# Substitutions in a nanobody directed at FixL

The target is FixL, a sensor protein from Alphaproteobacteria. The site of interest includes a helix bearing Lys65, Trp66, Arg69 and Trp70, and a strand running from Arg80 to Leu84. The binder is a nanobody, and both chains are numbered sequentially, without an antibody numbering scheme. All structures and effects on binding described here are computed, not measured.

Target sequence: MDGAFYETLVASLPEAVVVSTPDGRIVYVNGALEDLLGYKAAELEGAEIQTLVPRQPGQRADPMKWLTRWAGEGLQNQSRYLDLTGRTKDGLEMPVDVRVSEATFDGEKRFIISVRDHSARRDEMVRTKERHLLMSRILAVAADAIISVDAAQHITFFNLTAEKMFGYSAEEVMGKSLDMLLPDRFRKHHGKEIEDFAKSKQASRFMNERGAVVGLRKDGTEFPVEATITKVTSGGKPTFTAHIREKAVTS

Starting nanobody: QVQLQESGGGLEQPGGSLRLSCATSGVTSGFSGMGWYRQAPGKQRELVATFFTDLGTGYADFVEGRFTISRDNAKNTVYLQMNGLRPEDTAVYYCHAYDVDDDIYLTSEYWGQGTQVTVSS

A model of the two together, with the target as the first chain:
Amino acid sequence: MDGAFYETLVASLPEAVVVSTPDGRIVYVNGALEDLLGYKAAELEGAEIQTLVPRQPGQRADPMKWLTRWAGEGLQNQSRYLDLTGRTKDGLEMPVDVRVSEATFDGEKRFIISVRDHSARRDEMVRTKERHLLMSRILAVAADAIISVDAAQHITFFNLTAEKMFGYSAEEVMGKSLDMLLPDRFRKHHGKEIEDFAKSKQASRFMNERGAVVGLRKDGTEFPVEATITKVTSGGKPTFTAHIREKAVTS
Amino acid sequence: QVQLQESGGGLEQPGGSLRLSCATSGVTSGFSGMGWYRQAPGKQRELVATFFTDLGTGYADFVEGRFTISRDNAKNTVYLQMNGLRPEDTAVYYCHAYDVDDDIYLTSEYWGQGTQVTVSS
Repeated sequence: MDGAFYETLVASLPEAVVVSTPDGRIVYVNGALEDLLGYKAAELEGAEIQTLVPRQPGQRADPMKWLTRWAGEGLQNQSRYLDLTGRTKDGLEMPVDVRVSEATFDGEKRFIISVRDHSARRDEMVRTKERHLLMSRILAVAADAIISVDAAQHITFFNLTAEKMFGYSAEEVMGKSLDMLLPDRFRKHHGKEIEDFAKSKQASRFMNERGAVVGLRKDGTEFPVEATITKVTSGGKPTFTAHIREKAVTS
Repeated sequence: QVQLQESGGGLEQPGGSLRLSCATSGVTSGFSGMGWYRQAPGKQRELVATFFTDLGTGYADFVEGRFTISRDNAKNTVYLQMNGLRPEDTAVYYCHAYDVDDDIYLTSEYWGQGTQVTVSS
């Protein structure tokens, strides 16, 4: 393969790419790198790769020995990344996610280095964690009983209102079949209804459309409920969440 | 003589957090790198995170942003903040340090005794 092959391959990538020699000399950068760090490719050709990172006075270790160990000559065969600080032409420092691999071209080793701006991704991961914690707390104190099940209809979430309504603690029911909350006569039909809902394109369903929905308390008492079930897929695994209210009995 | 002492392991729930510490003694200058490896029963020791003096940090992909390595320069101590713990994170966690003598290309490696992290299933 010749230099045109590398240029064609990496020029099509949306990700910033640098190719270097083992001794740290830049031989190629793509347009995405020019945009990310503010250099023209001609400025970087032949330059040391250290131009792209902050330099520290008194640095003792040879960074290229370190990079060689990291890229594939080390003892580890695992997927990994570097969290580094990149330096733009204007001197702006920015967090970057870096991945390094080796390739051989005409018997000579090359490092292929992908660079990704990590600042927006880091902020988004923090916001996602905070959002998840807030949502869990809102669900725990909701006025409705909230019960989630996995695809096998085993209970994965049971809020405080559900504990009061059904007479079980969340600890008692976690991982067990939803069937324990239903009179025996409804269990087969209910399981079928959830399976049919799982296959439908509907995001939610009011379960009372086909008649009364009945819950079973721990003490054996049956009680009428209104239930709406919602389907959510996360990581390719569907979960089903029911919002349940106990109906008032009218004489 | 160089010694590495881990602490901070223990038993935790899924989604929980732990902070591992590695204190160093017997060294007057820093190391070229320090970090954390882990070993589950019947598996090979694997990288978790490493700090490269004056360069940056590296992480195994399974970390997925959940763990953060850091250093207290005043105390010669390296930390691993572990958040979002999962049952598959159960392992013995080892502090690791190395030093490279550029003049003669020698690498000296040092390992701690390990600290157990257990995440209930």

Each mutant is made from, and compared with, the running best, which at first is the starting nanobody.

## F52Y

In the nanobody's CDR2, Phe52 lies against the target's Trp66, Trp70 and Leu82. Replacing it with tyrosine is predicted to be strongly deleterious. The mutant cannot be placed reliably on the target. Tyrosine adds only a hydroxyl, which suggests that this hydrophobic patch lacks either room or a hydrogen-bonding partner for it.

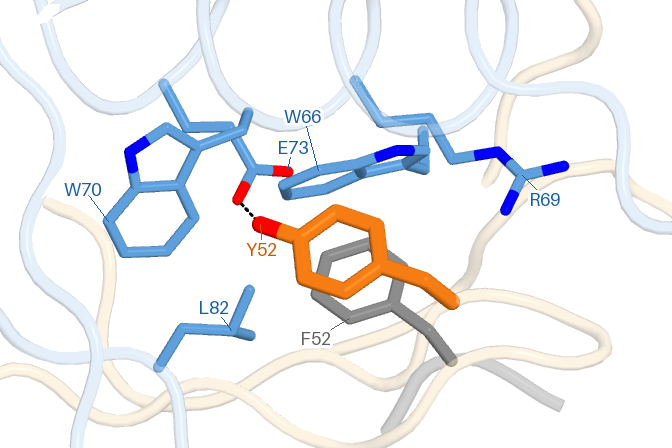
F52Y beside the target's Trp66, Trp70 and Leu82, with the old side chain in gray, the new one in orange and target residues in blue. In every panel, a dashed line is a polar contact in that particular model; the discussion ignores those that don't recur across predictions.

## Y59V

Tyr59, also in CDR2, forms a backbone hydrogen bond with the target's Tyr81 and rests against Tyr81 and Asp83. The valine mutant is expected to be a much weaker binder, and its binding mode is uncertain. Valine retains the backbone groups, so the likely loss is the broad ring that covers the target strand.

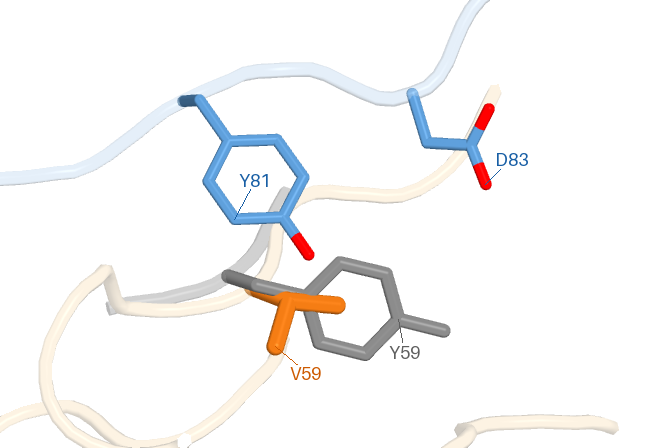
Y59V with the target's Tyr81 and Asp83.

## F52W

This substitution exchanges Phe52, with its contacts to the target's Trp66, Trp70 and Leu82, for tryptophan. It is expected to hurt badly, and no dependable complex emerges. Both tyrosine and tryptophan are larger and more polar than phenylalanine, so the patch probably requires a close, nonpolar fit.

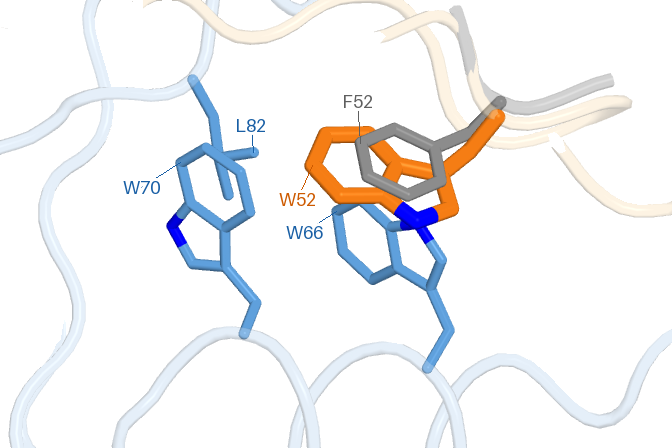
F52W with the target's Trp66, Trp70 and Leu82.

## T50Y, G56T and Y105S

In CDR2, Thr50 grazes the target's Trp70, and Gly56 grazes Asp83 and Leu84. Tyr105 in CDR3 leans on the target's Lys65. Together, the substitutions are predicted to be highly deleterious, leaving the nanobody's placement unresolved. Crowding in CDR2 or loss of the Tyr105 ring could be responsible, but this mutant cannot distinguish them.

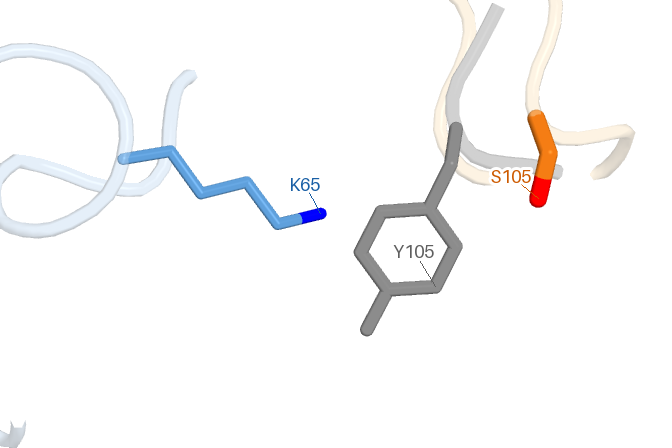
Y105S with the target's Lys65.

## T107V

Thr107 in CDR3 has no persistent contact with the target. The valine mutant, which has a methyl in place of the hydroxyl, is expected to be a weaker binder. Its position on the target is uncertain, and the contacts offer no explanation.

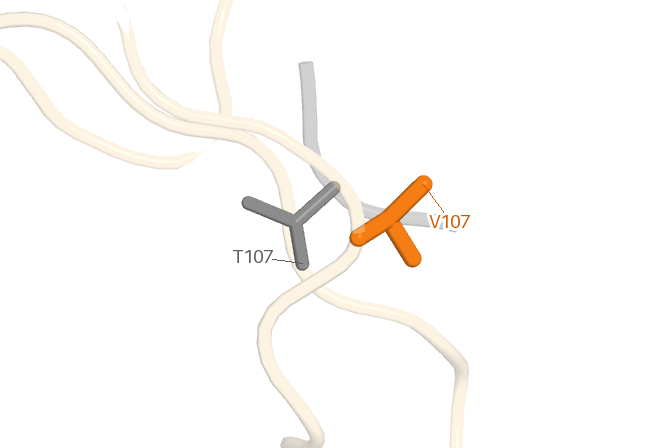
T107V, with no target residue near enough to be drawn.

## L55F

Leu55 in CDR2 rests on the target's Trp66. Phenylalanine here is predicted to be beneficial, and the mutant becomes the running best. The ring keeps the Trp66 contact and also reaches Pro63, Leu67 and Leu84, apparently filling nonpolar space between helix and strand that leucine leaves open. In CDR3, Tyr98 now meets the target's Trp66, and Ile104 meets Arg69.

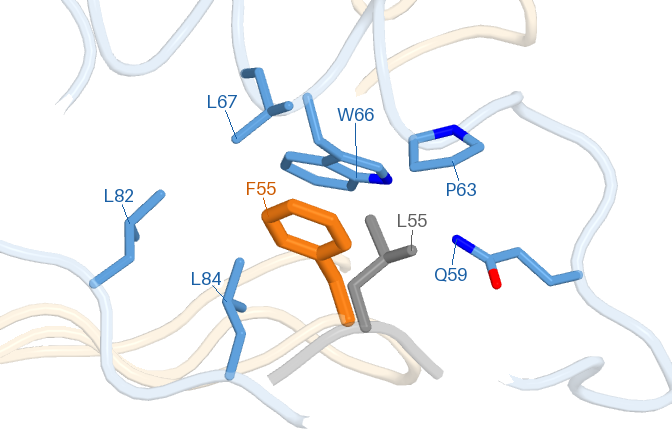
L55F among the target's Pro63, Trp66, Leu67 and Leu84.

## I104G

Ile104 in CDR3 presses against the target's Lys65, Trp66 and Arg69. Removing its side chain is expected to help, so I104G joins L55F in the running best. Gly104 only brushes Lys65, Thr68 and Arg69. The nanobody's Tyr105 gains contact with Thr68, while Tyr98 loses Trp66. Glycine may let the loop settle more comfortably against the helix; a side chain that makes contacts is not necessarily a useful one.

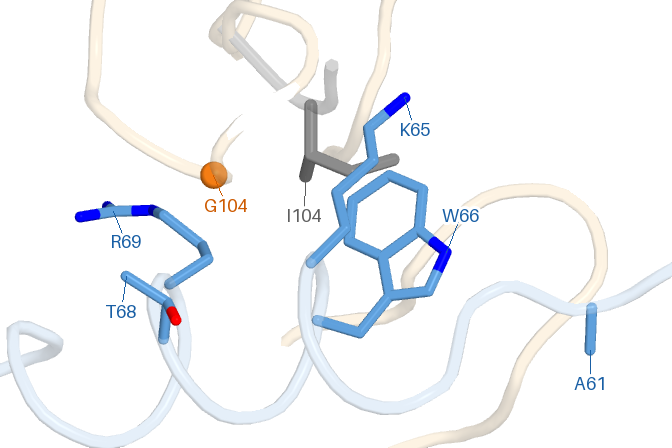
I104G near the target's Lys65, Trp66, Thr68 and Arg69.

## D102E

Asp102 in CDR3 makes only glancing contact with the target's Asp62 and Lys65. Lengthening it to glutamate is predicted to be neutral, and the running best stands. Glu102 has the same charge and the same faint contacts, as befits a position at the rim of the interface.

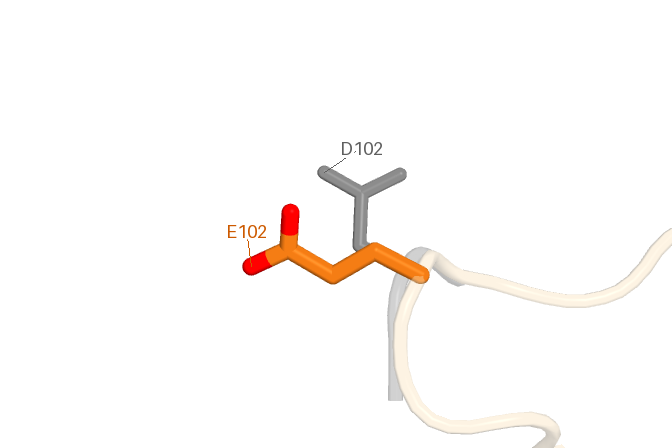
D102E, shown without target residues because none is close enough.

## T50L, T57A and Y98F

In the running best, Thr50 sits against the target's Trp70, Thr57 forms a backbone hydrogen bond with Asp83, and Tyr98 lies against Arg69. The triple mutant is expected to be a stronger binder, and all three substitutions are carried forward. Each new residue preserves its predecessor's interaction, and framework Leu47 gains contact with the target's Arg80. Every substitution removes a hydroxyl, which may make the surface easier to bury, although none can be credited individually.

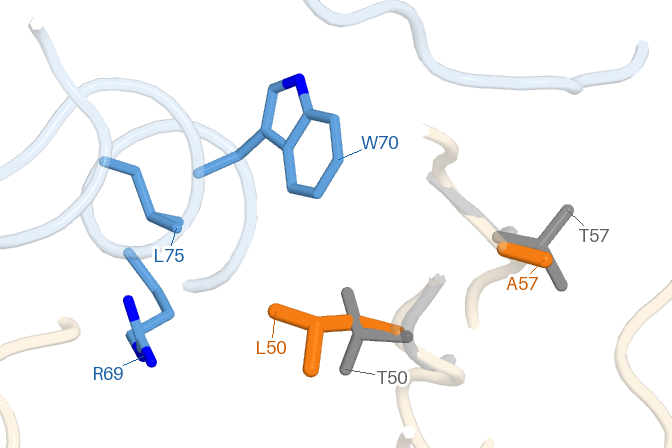
T57A and T50L, with the target's Arg69, Trp70 and Leu75.

## L50P, Y59H and F98V

Leu50 contacts the target's Trp70, Tyr59 pairs with Tyr81 and covers Asp83, and Phe98 contacts Arg69. This combination is expected to hurt severely and is not kept. No reliable complex is obtained. Proline may distort the nanobody's strand, while histidine and valine offer less surface than the rings they replace; the separate effects are unknown.

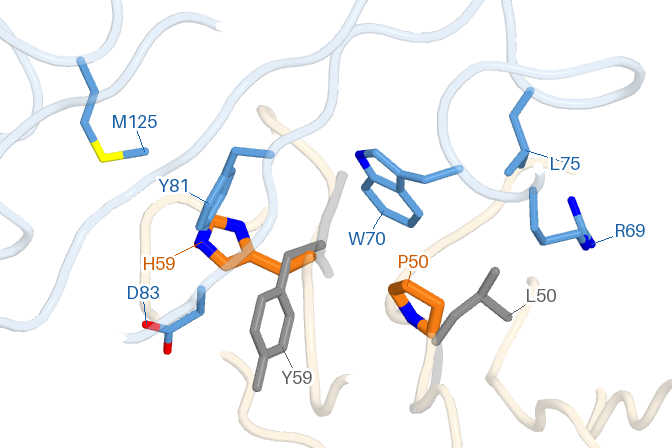
Y59H and L50P, with the target's Trp70, Tyr81 and Asp83.

## S29F, T53K and D102E

Ser29 in CDR1 has no lasting target contact, Thr53 in CDR2 skims the target's Trp66, and Asp102 skims Lys65. The predicted effect is neutral, leaving the running best unchanged. Phe29 remains unengaged, Lys53 still only skims Trp66, and Glu102 brushes Asp62 and Lys65. These positions seem too peripheral for the changes to matter.

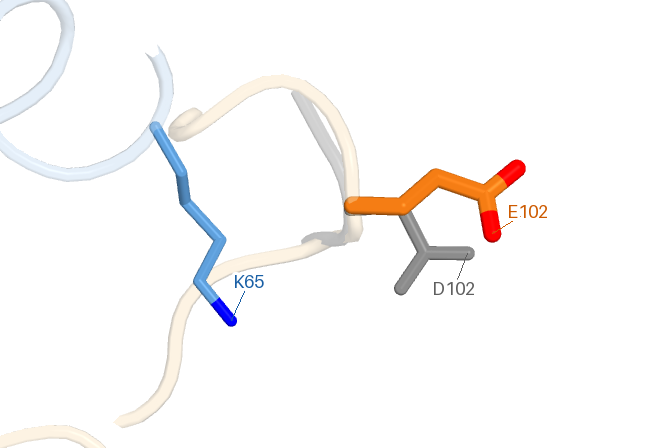
D102E with the target's Lys65.

## T53Y, Y59F and D101Y

Thr53 and CDR3's Asp101 lightly touch the target's Trp66 and Lys65, respectively, while Tyr59 lies along Tyr81 and Asp83. The resulting mutant is expected to be a far weaker binder, with no well-defined placement. The Tyr59 hydroxyl may matter, since every mutant lacking it fares poorly, but the two new tyrosines could equally crowd the interface.

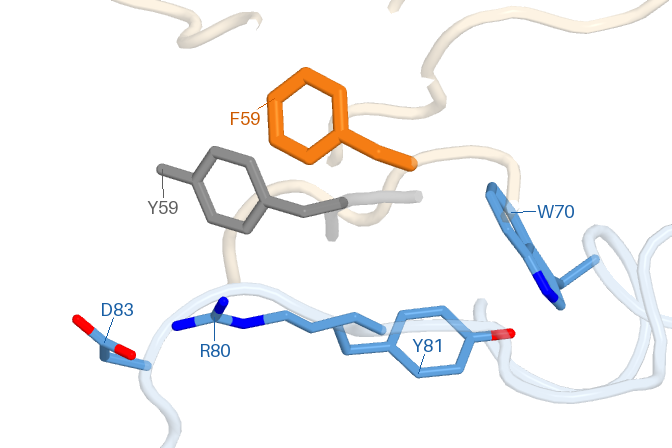
Y59F with the target's Arg80, Tyr81 and Asp83.

## L50Y

Leu50 lies against the target's Trp70. Tyrosine at this position is predicted to be strongly deleterious, and the complex cannot be modelled with confidence. Threonine and leucine are both accommodated, so the ring is probably too bulky. The same problem could account for the earlier mutant containing T50Y.

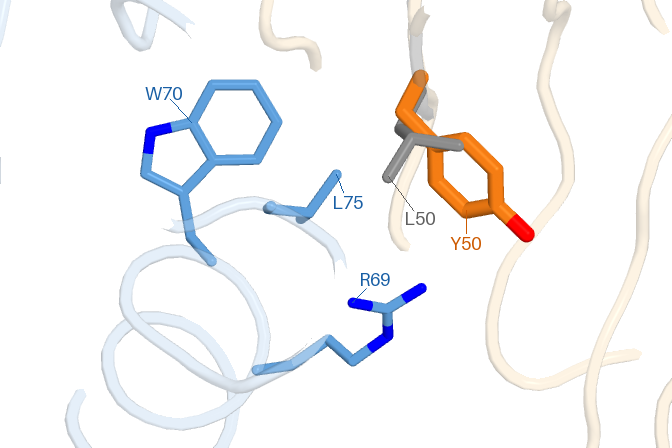
L50Y with the target's Arg69, Trp70 and Leu75.

## T53D

Thr53 has only marginal contact with the target's Trp66. Aspartate is expected to make essentially no difference and is not adopted. Asp53 remains marginal, although neighboring Asp54 gains contact with the target's Gln59. Tolerance of both lysine and aspartate suggests that charge matters little here.

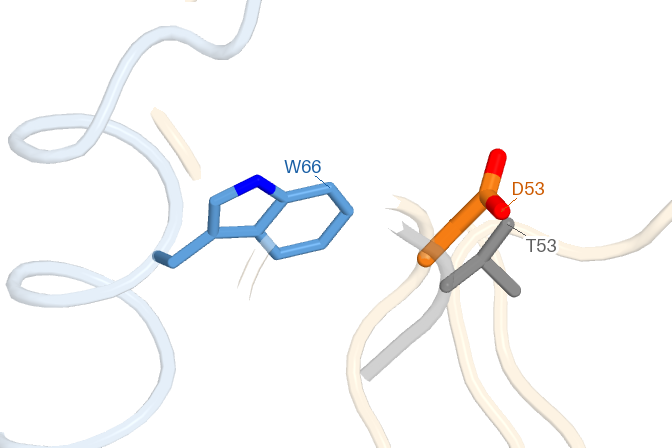
T53D with the target's Trp66.

## The final design

The best design carries T50L, L55F, T57A, Y98F and I104G. It has a confidently modelled interface and is expected to be a much stronger binder than the starting nanobody.

Final sequence: QVQLQESGGGLEQPGGSLRLSCATSGVTSGFSGMGWYRQAPGKQRELVALFFTDFGAGYADFVEGRFTISRDNAKNTVYLQMNGLRPEDTAVYYCHAFDVDDDGYLTSEYWGQGTQVTVSS

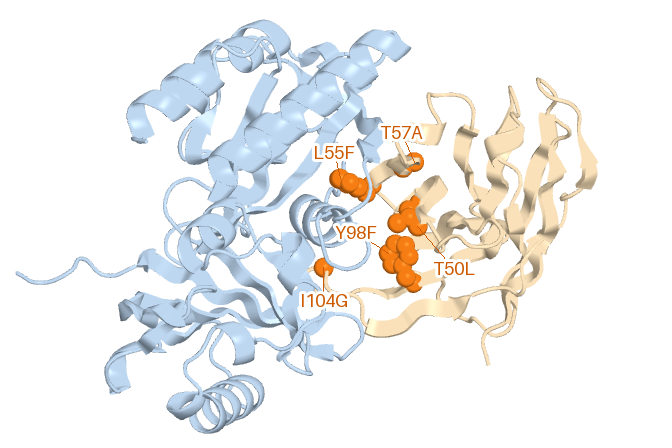
The final complex, with the target in pale blue, the nanobody in pale orange and the side chains that differ from the start as orange spheres.

## What FixL wants from a binder

The predictions favor a closely fitted hydrophobic surface over the target's Trp66 and Trp70. The nanobody supplies it with Phe52 at the center, Phe55 reaching toward the target's Pro63 and Leu84, and the medium-sized Leu50 beside framework Leu47.

Along the target strand, the modelled backbones of the nanobody's Ala57, Tyr59 and Asp61 pair with Asp83, Tyr81 and Ser79, respectively. Position 57 can be small, position 59 favors tyrosine, and the acidic Asp61 forms a salt bridge with the target's Arg99. In CDR3, Phe98, Val100 and Leu106 gather around the target's Arg69, Tyr105 meets Thr68 and Lys109, and glycine is preferred to isoleucine at 104.

The predictions argue against larger or more polar rings at nanobody position 52, tyrosine at 50, and valine at 59 or 107. The changes tolerated at peripheral positions 29, 53 and 102 bring no expected gain.